User: A tyrosine on a loop of the target, a DUF551 domain-containing protein from Lachnospiraceae, lies against the hydrophobic sheet of a 90-residue minibinder.

The target is MIECMRTVARKPEFGQWIPVSERFPDPETEVLILARRKYRSGGQADIITTAMYENGEMSERDSCWNWVDIEGEWDEENECYIIPKGWWENKHYNPDDVYNNPIDDEVIAWMPLPEPYRE

The starting binder is GLRFIVVIKIEGDLLIARLLIPQSVPRPERPPREVELPLSEFSSDEAAVQAAAEFFLEQVSRSYKRRLEIASIEFDPPDDAYVVTIRRVR

Modelled complex:
């Protein structure tokens, strides 16, 4: 029997892009983003990667990510820096190390990460 | 392996290079993080890229008091950037 339309993938949290103009993700939540990269040659491409949005209010001490060498406002109460507003990725330029990389491309939309694969 | 990364992008007449310190460094010294070089001062893009890489090699070597070397300078087409890897001398 051919499956009816009502059983076609209904995964609103995973199959639907949320424009940044509508809302940003919850704090400290890693998401998929769609960003527009403009190349020196004049072309452009859509880049899909994982990222986290920082609204400029999270101290590096309280974040779920490890932060090093960020330039931000000093938080007197926590004696640490406030993570600069923007989109960030944990970038792997090699197998052993992770880097806090600011995303310079224009982030257009985001969606929640899928649930982990289950055996 | 402790590796520092310099990401180098060229925008118009400017080379912009940013130092990334690996998260595995628990209390990094704070070397300069970014430098901008006018391309007109160099004979080629590659010469400017080499200069930026050597600048950060010196700064990071001084800050961490370690003998470091440039392990590679590679253009990464997806990122439209040169990626410099700086590591400890073996």

What surrounds that tyrosine?

Reply: Target Y93 meets binder I5, V7, L20 and V83, with target Y99 alongside. Binder Q23, R30 and R33 reach the target's acidic N66–E71 stretch. All structures and binding effects here are model predictions, and experiments might disagree.

User: Is the effect of binder swaps R3A+R33M on affinity positive, negative, or null?

Reply: Null, as predicted. In the binder's loops, A3 gives up the salt bridge to target D96 but keeps a backbone hydrogen bond to Y99. M33 loses target D69 and retains packing on E71. These arginines seem dispensable, and the start remains the running best.

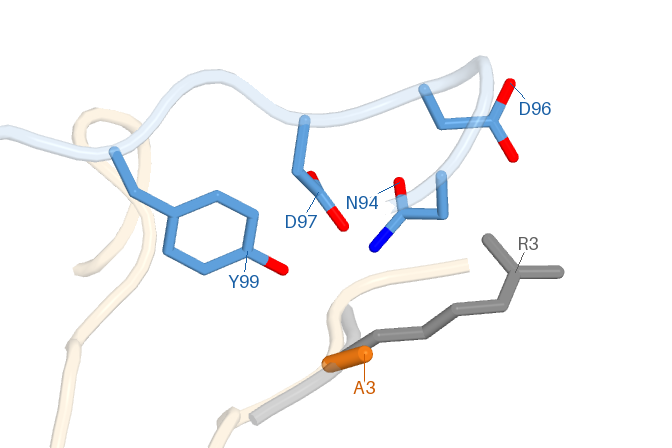
R3A near target D96 and Y99, with the old side chain gray, the new one orange and target residues blue. In every panel, a dashed line is a polar contact in that particular model; the description keeps to bonds found in a majority of the models.

User: How does Q23M stack up against the running best?

Reply: Behind it in predicted binding. This loop glutamine hydrogen-bonds to target N90 and the N66 backbone. Methionine loses those bonds, along with packing on V68 and N100, probably because it lacks the amide that suits this polar spot.

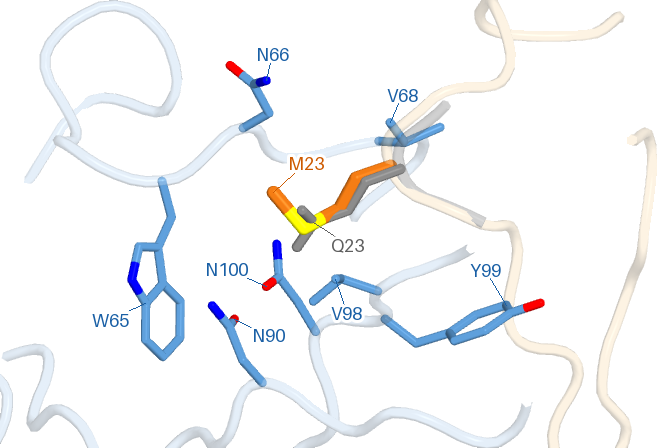
Q23M among target N66, N90, V98 and N100.

User: Rank R33P against the running best: which binds more strongly?

Reply: Neither; they look equivalent in the model. Proline only grazes target E71, and both R33 and binder R30 lose their salt bridges to D69. Those pairings apparently add little here.

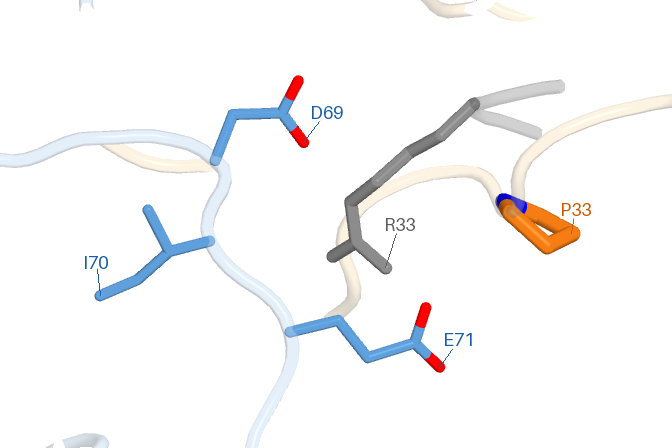
R33P beside target D69 and E71.

User: What does S24V+R30E do to affinity?

Reply: The predicted effect is negative. Valine cannot keep the loop serine's hydrogen bond to target D97, and E30 loses arginine's bonds to D69 and the I70 backbone. Either loss could be responsible.

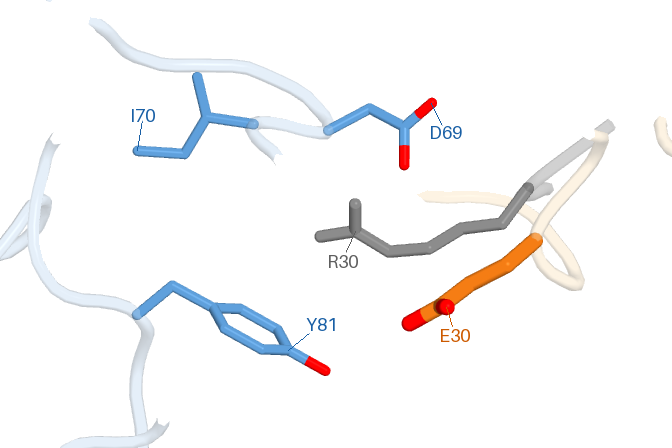
R30E near target D69, I70 and Y81.

User: How does V7I+P28V compare?

Reply: It falls behind computationally, with no reliable docking. V7, on the first strand, rests against target Y93, while loop P28 skims D69. Crowding or a loosened loop is conceivable, but there are no new contacts to judge from.

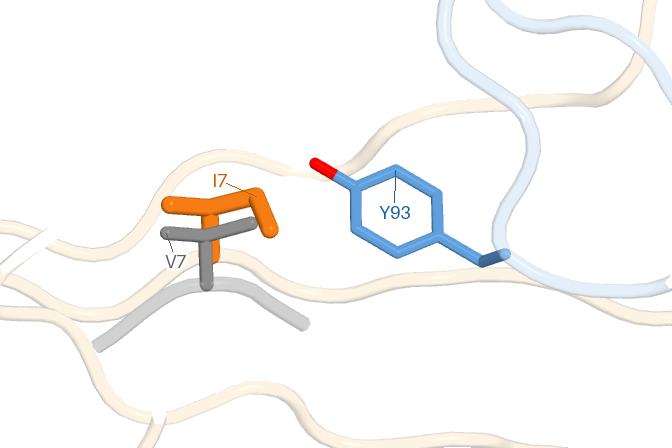
V7I beside target Y93.

User: Which binds more strongly, I10M+L20A or the running best?

Reply: Neither, by prediction. M10 lies against target R40 as isoleucine does. On the second strand, A20 loses target Y93 but still touches Y99, while binder Q23 switches a hydrogen bond from N90 to N100. A smaller nonpolar residue seems tolerable at 20.

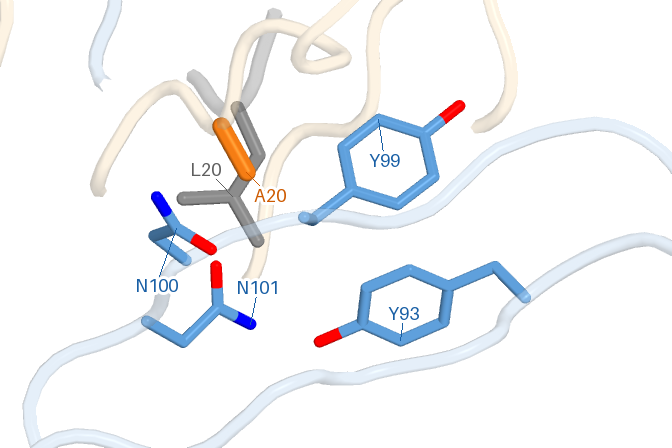
L20A facing target Y93 and Y99.

User: Is R3K+D79E positive, negative, or null?

Reply: Positive in the model, making it the running best. K3 keeps the backbone bond to target Y99 but loses N94 and D96. Loop E79 trades the salt bridge to target R37 for packing and a hydrogen bond on Y93, retaining K91. Its longer reach may help, though neither swap is tested alone.

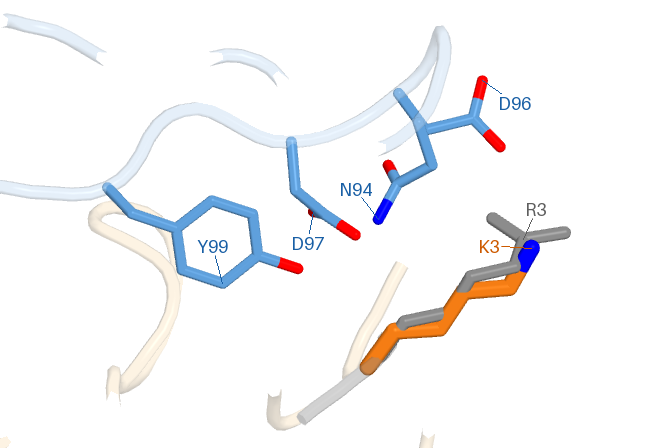
R3K near target N94, D96 and Y99.

User: How does R27E+D45E stack up?

Reply: Ahead in predicted binding, so both swaps carry forward. Loop residue 27 leaves its salt bridge with target E60 to pack on V68 and D69 and bond to the D69 backbone. Helix residue 45 keeps its bridge to target R40. The new packing may outweigh E27's repulsion from D69.

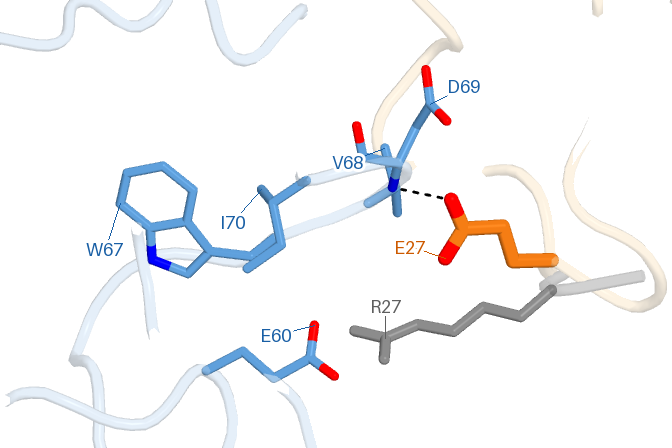
R27E near target E60, V68 and D69.

User: Rank R30Y+P77Y+D80E against the running best.

Reply: The running best is predicted to bind far more strongly. Y30 loses arginine's hold on target D69, I70 and Y81, and binder R33 loses its bonds to that loop's backbone. Y77, like proline, only brushes target Y39, while strand residue E80 adds packing on R40. The lost loop contacts are the likeliest cause.

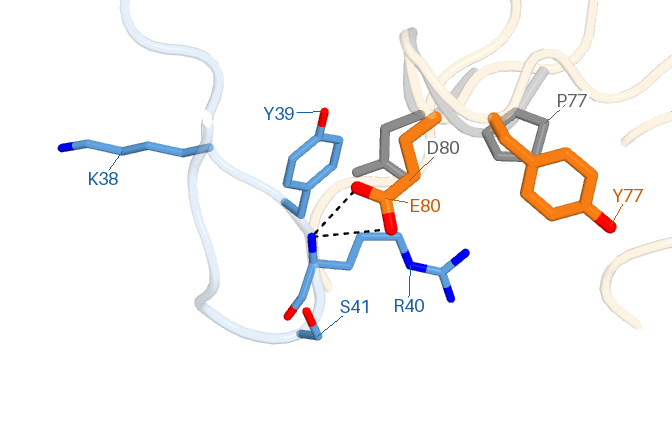
D80E and P77Y beside target Y39 and R40.

User: What is the effect of I21V?

Reply: Positive, as computed, and it becomes the running best. The shorter loop side chain releases target V68 but stays on D69. Binder Q23 now packs on V68, S24 bonds to D97, and the E29 backbone bonds to D69, although E27 and R33 lose contacts. Trimming a methyl group may let the loop settle better.

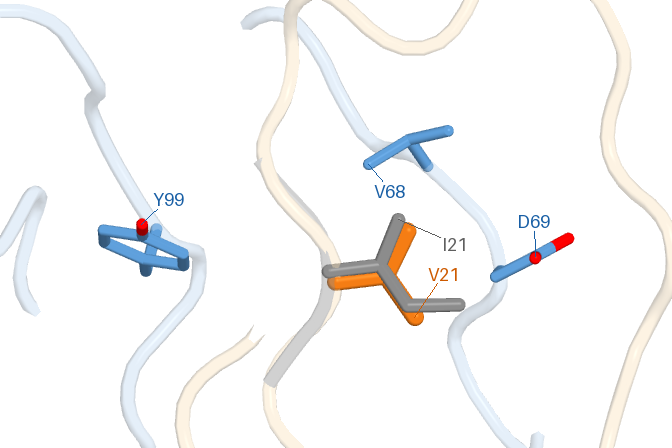
I21V beside target V68 and D69.

User: Where does L20I+V21R stand?

Reply: Far behind in the prediction, without a dependable bound arrangement. In the running best, L20 touches target Y93, Y99 and N101, and V21 touches D69. Arginine may be too bulky despite its complementary charge, or isoleucine's branching may fit poorly.

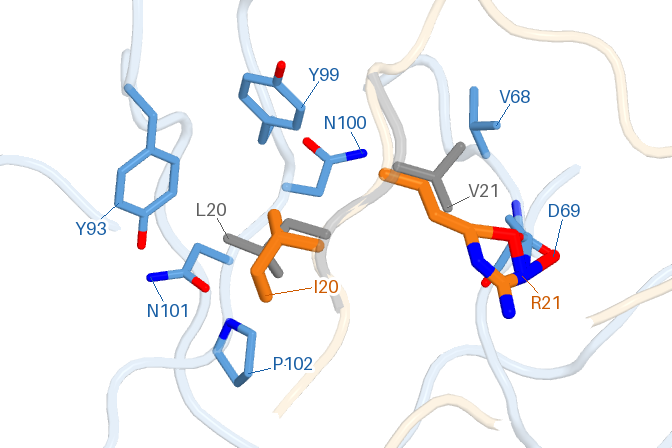
L20I and V21R near target D69, Y93 and Y99.

User: Which is stronger, Y64W or the running best?

Reply: The running best, by a wide computed margin. The helix tyrosine hydrogen-bonds to target D69, whereas tryptophan makes no lasting contact. Binder E29 and R30 also lose contacts, although R33 regains a salt bridge. The hydroxyl may help organize the binder around D69.

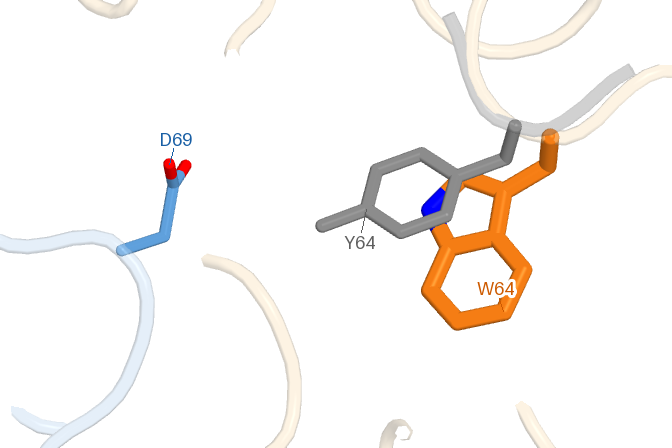
Y64W near target D69.

User: What does I10Q+P28K+D80A do?

Reply: The predicted effect is strongly negative, and the binder's placement becomes uncertain. The swaps replace I10, which packs on target R40, D80, which touches Y39 and bonds to the R40 backbone, and P28, near D69. Weakening the R40 edge is plausible, but no swap can be singled out.

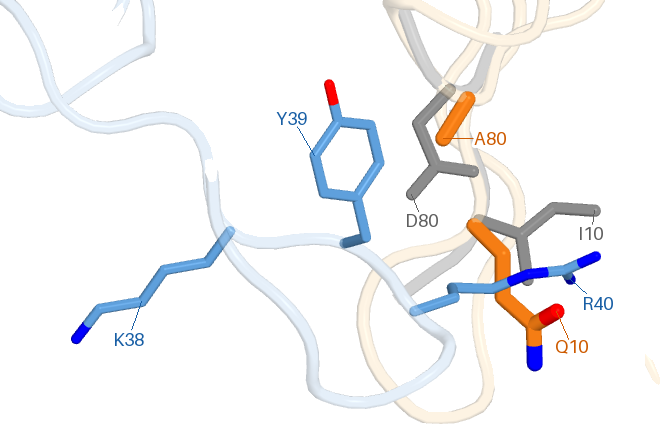
D80A and I10Q near target Y39 and R40, with the variant laid onto the earlier design's pose.

User: How does R33K+V35L+V89A stack up?

Reply: Ahead in the model, and all are kept in the running best. K33 retains the bond to the target D69 backbone and adds a salt bridge there. Binder K3 gains a bridge to D96, and P28 packs on D69. Positions 35 and 89 make no steady target contact before or after. Since position 33 tolerates very different residues, lysine may not explain the gain.

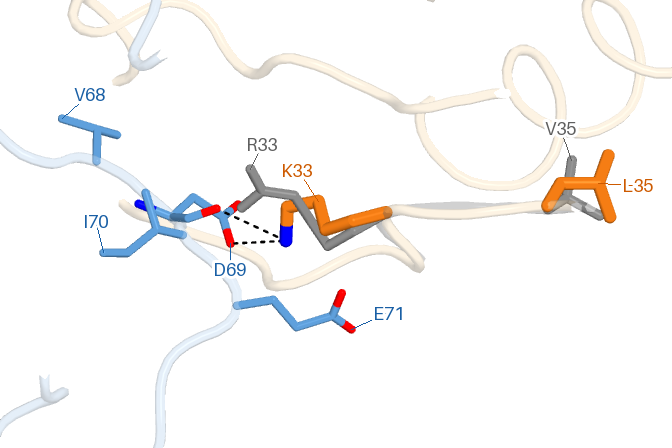
R33K and V35L near target D69 and E71.

User: Rank L20Q+Y64R against the running best.

Reply: The running best is expected to bind much more strongly. Q20 keeps only target N101, losing both tyrosines, and binder V7 also leaves Y93. R64 replaces tyrosine's hydrogen bond to D69 with a salt bridge. A polar amide may disrupt the aromatic patch, though losing Y64 could matter as much.

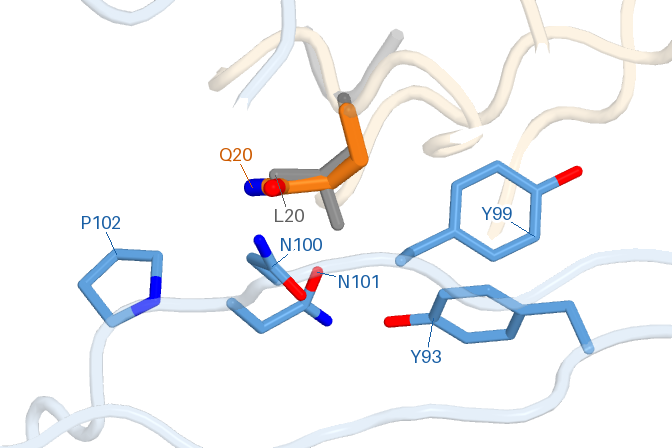
L20Q near target Y93, Y99 and N101.

User: Is R18T+R30E positive, negative, or null?

Reply: Strongly negative, as modelled. On the second strand, T18 loses arginine's packing on target P102 and bridge to D104. E30 replaces bridges to target E60 and D69 with a like charge near D69. Both swaps strip positive charge from beside acids, a likely cost.

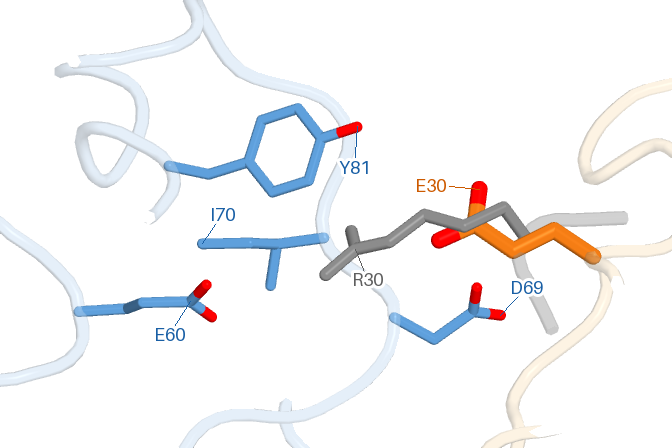
R30E near target E60, D69 and Y81.

User: How does L2I+E34L compare?

Reply: Roughly level in predicted binding, so neither is kept. Before and after, loop position 2 only skims target D97, and strand position 34 only skims E71. Binder R18 loses its D104 bridge without evident cost.

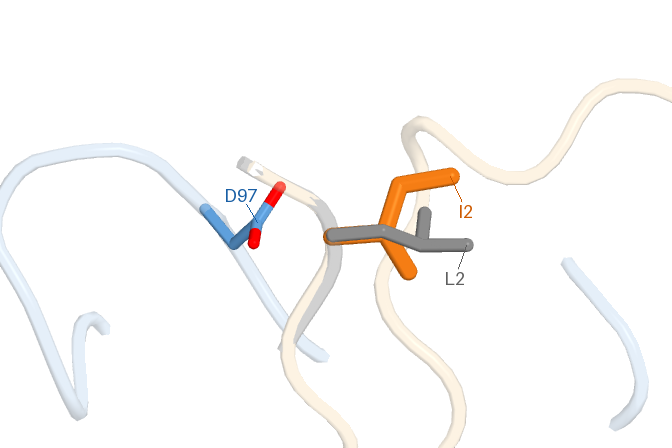
L2I beside target D97.

User: Which design is best overall, and what does this target want?

Reply: The best carries R3K+I21V+R27E+R33K+V35L+D45E+D79E+V89A. It has a confidently modelled interface and is predicted to bind far better than the start.

Its sequence is GLKFIVVIKIEGDLLIARLLVPQSVPEPERPPKELELPLSEFSSEEAAVQAAAEFFLEQVSRSYKRRLEIASIEFDPPEDAYVVTIRRAR

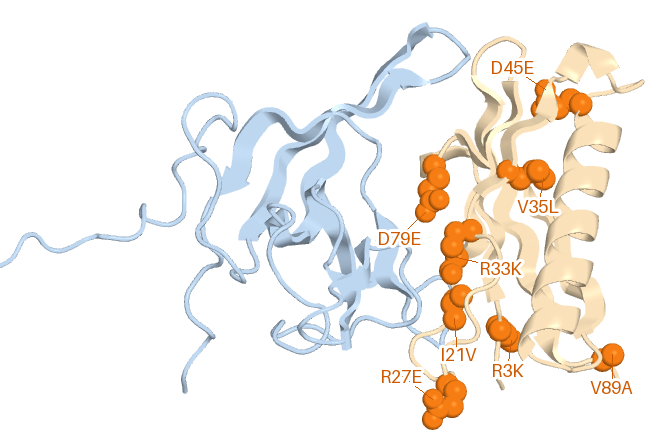
The final complex, with the target pale blue, the binder pale orange and side chains that differ from the start as orange spheres.

The predictions favor nonpolar binder residues I5, V7, L20 and V83 over the target's Y93 and Y99 patch, with E79 reaching Y93 and K91. Around target D69 they favor a compact V21, the hydroxyl of Y64 and a positive R30, with the Q23 amide bonding to N66 and N90 nearby. At the edges, the best design keeps I10, E45 and D80 against target R40, and K9 and R18 against D104. Binder positions 3 and 33 are forgiving.

The predictions argue against methionine at 23 and tryptophan at 64. Less certainly, since these swaps come in combinations, they disfavor glutamate or tyrosine at 30, glutamine at 20 and arginine at 21.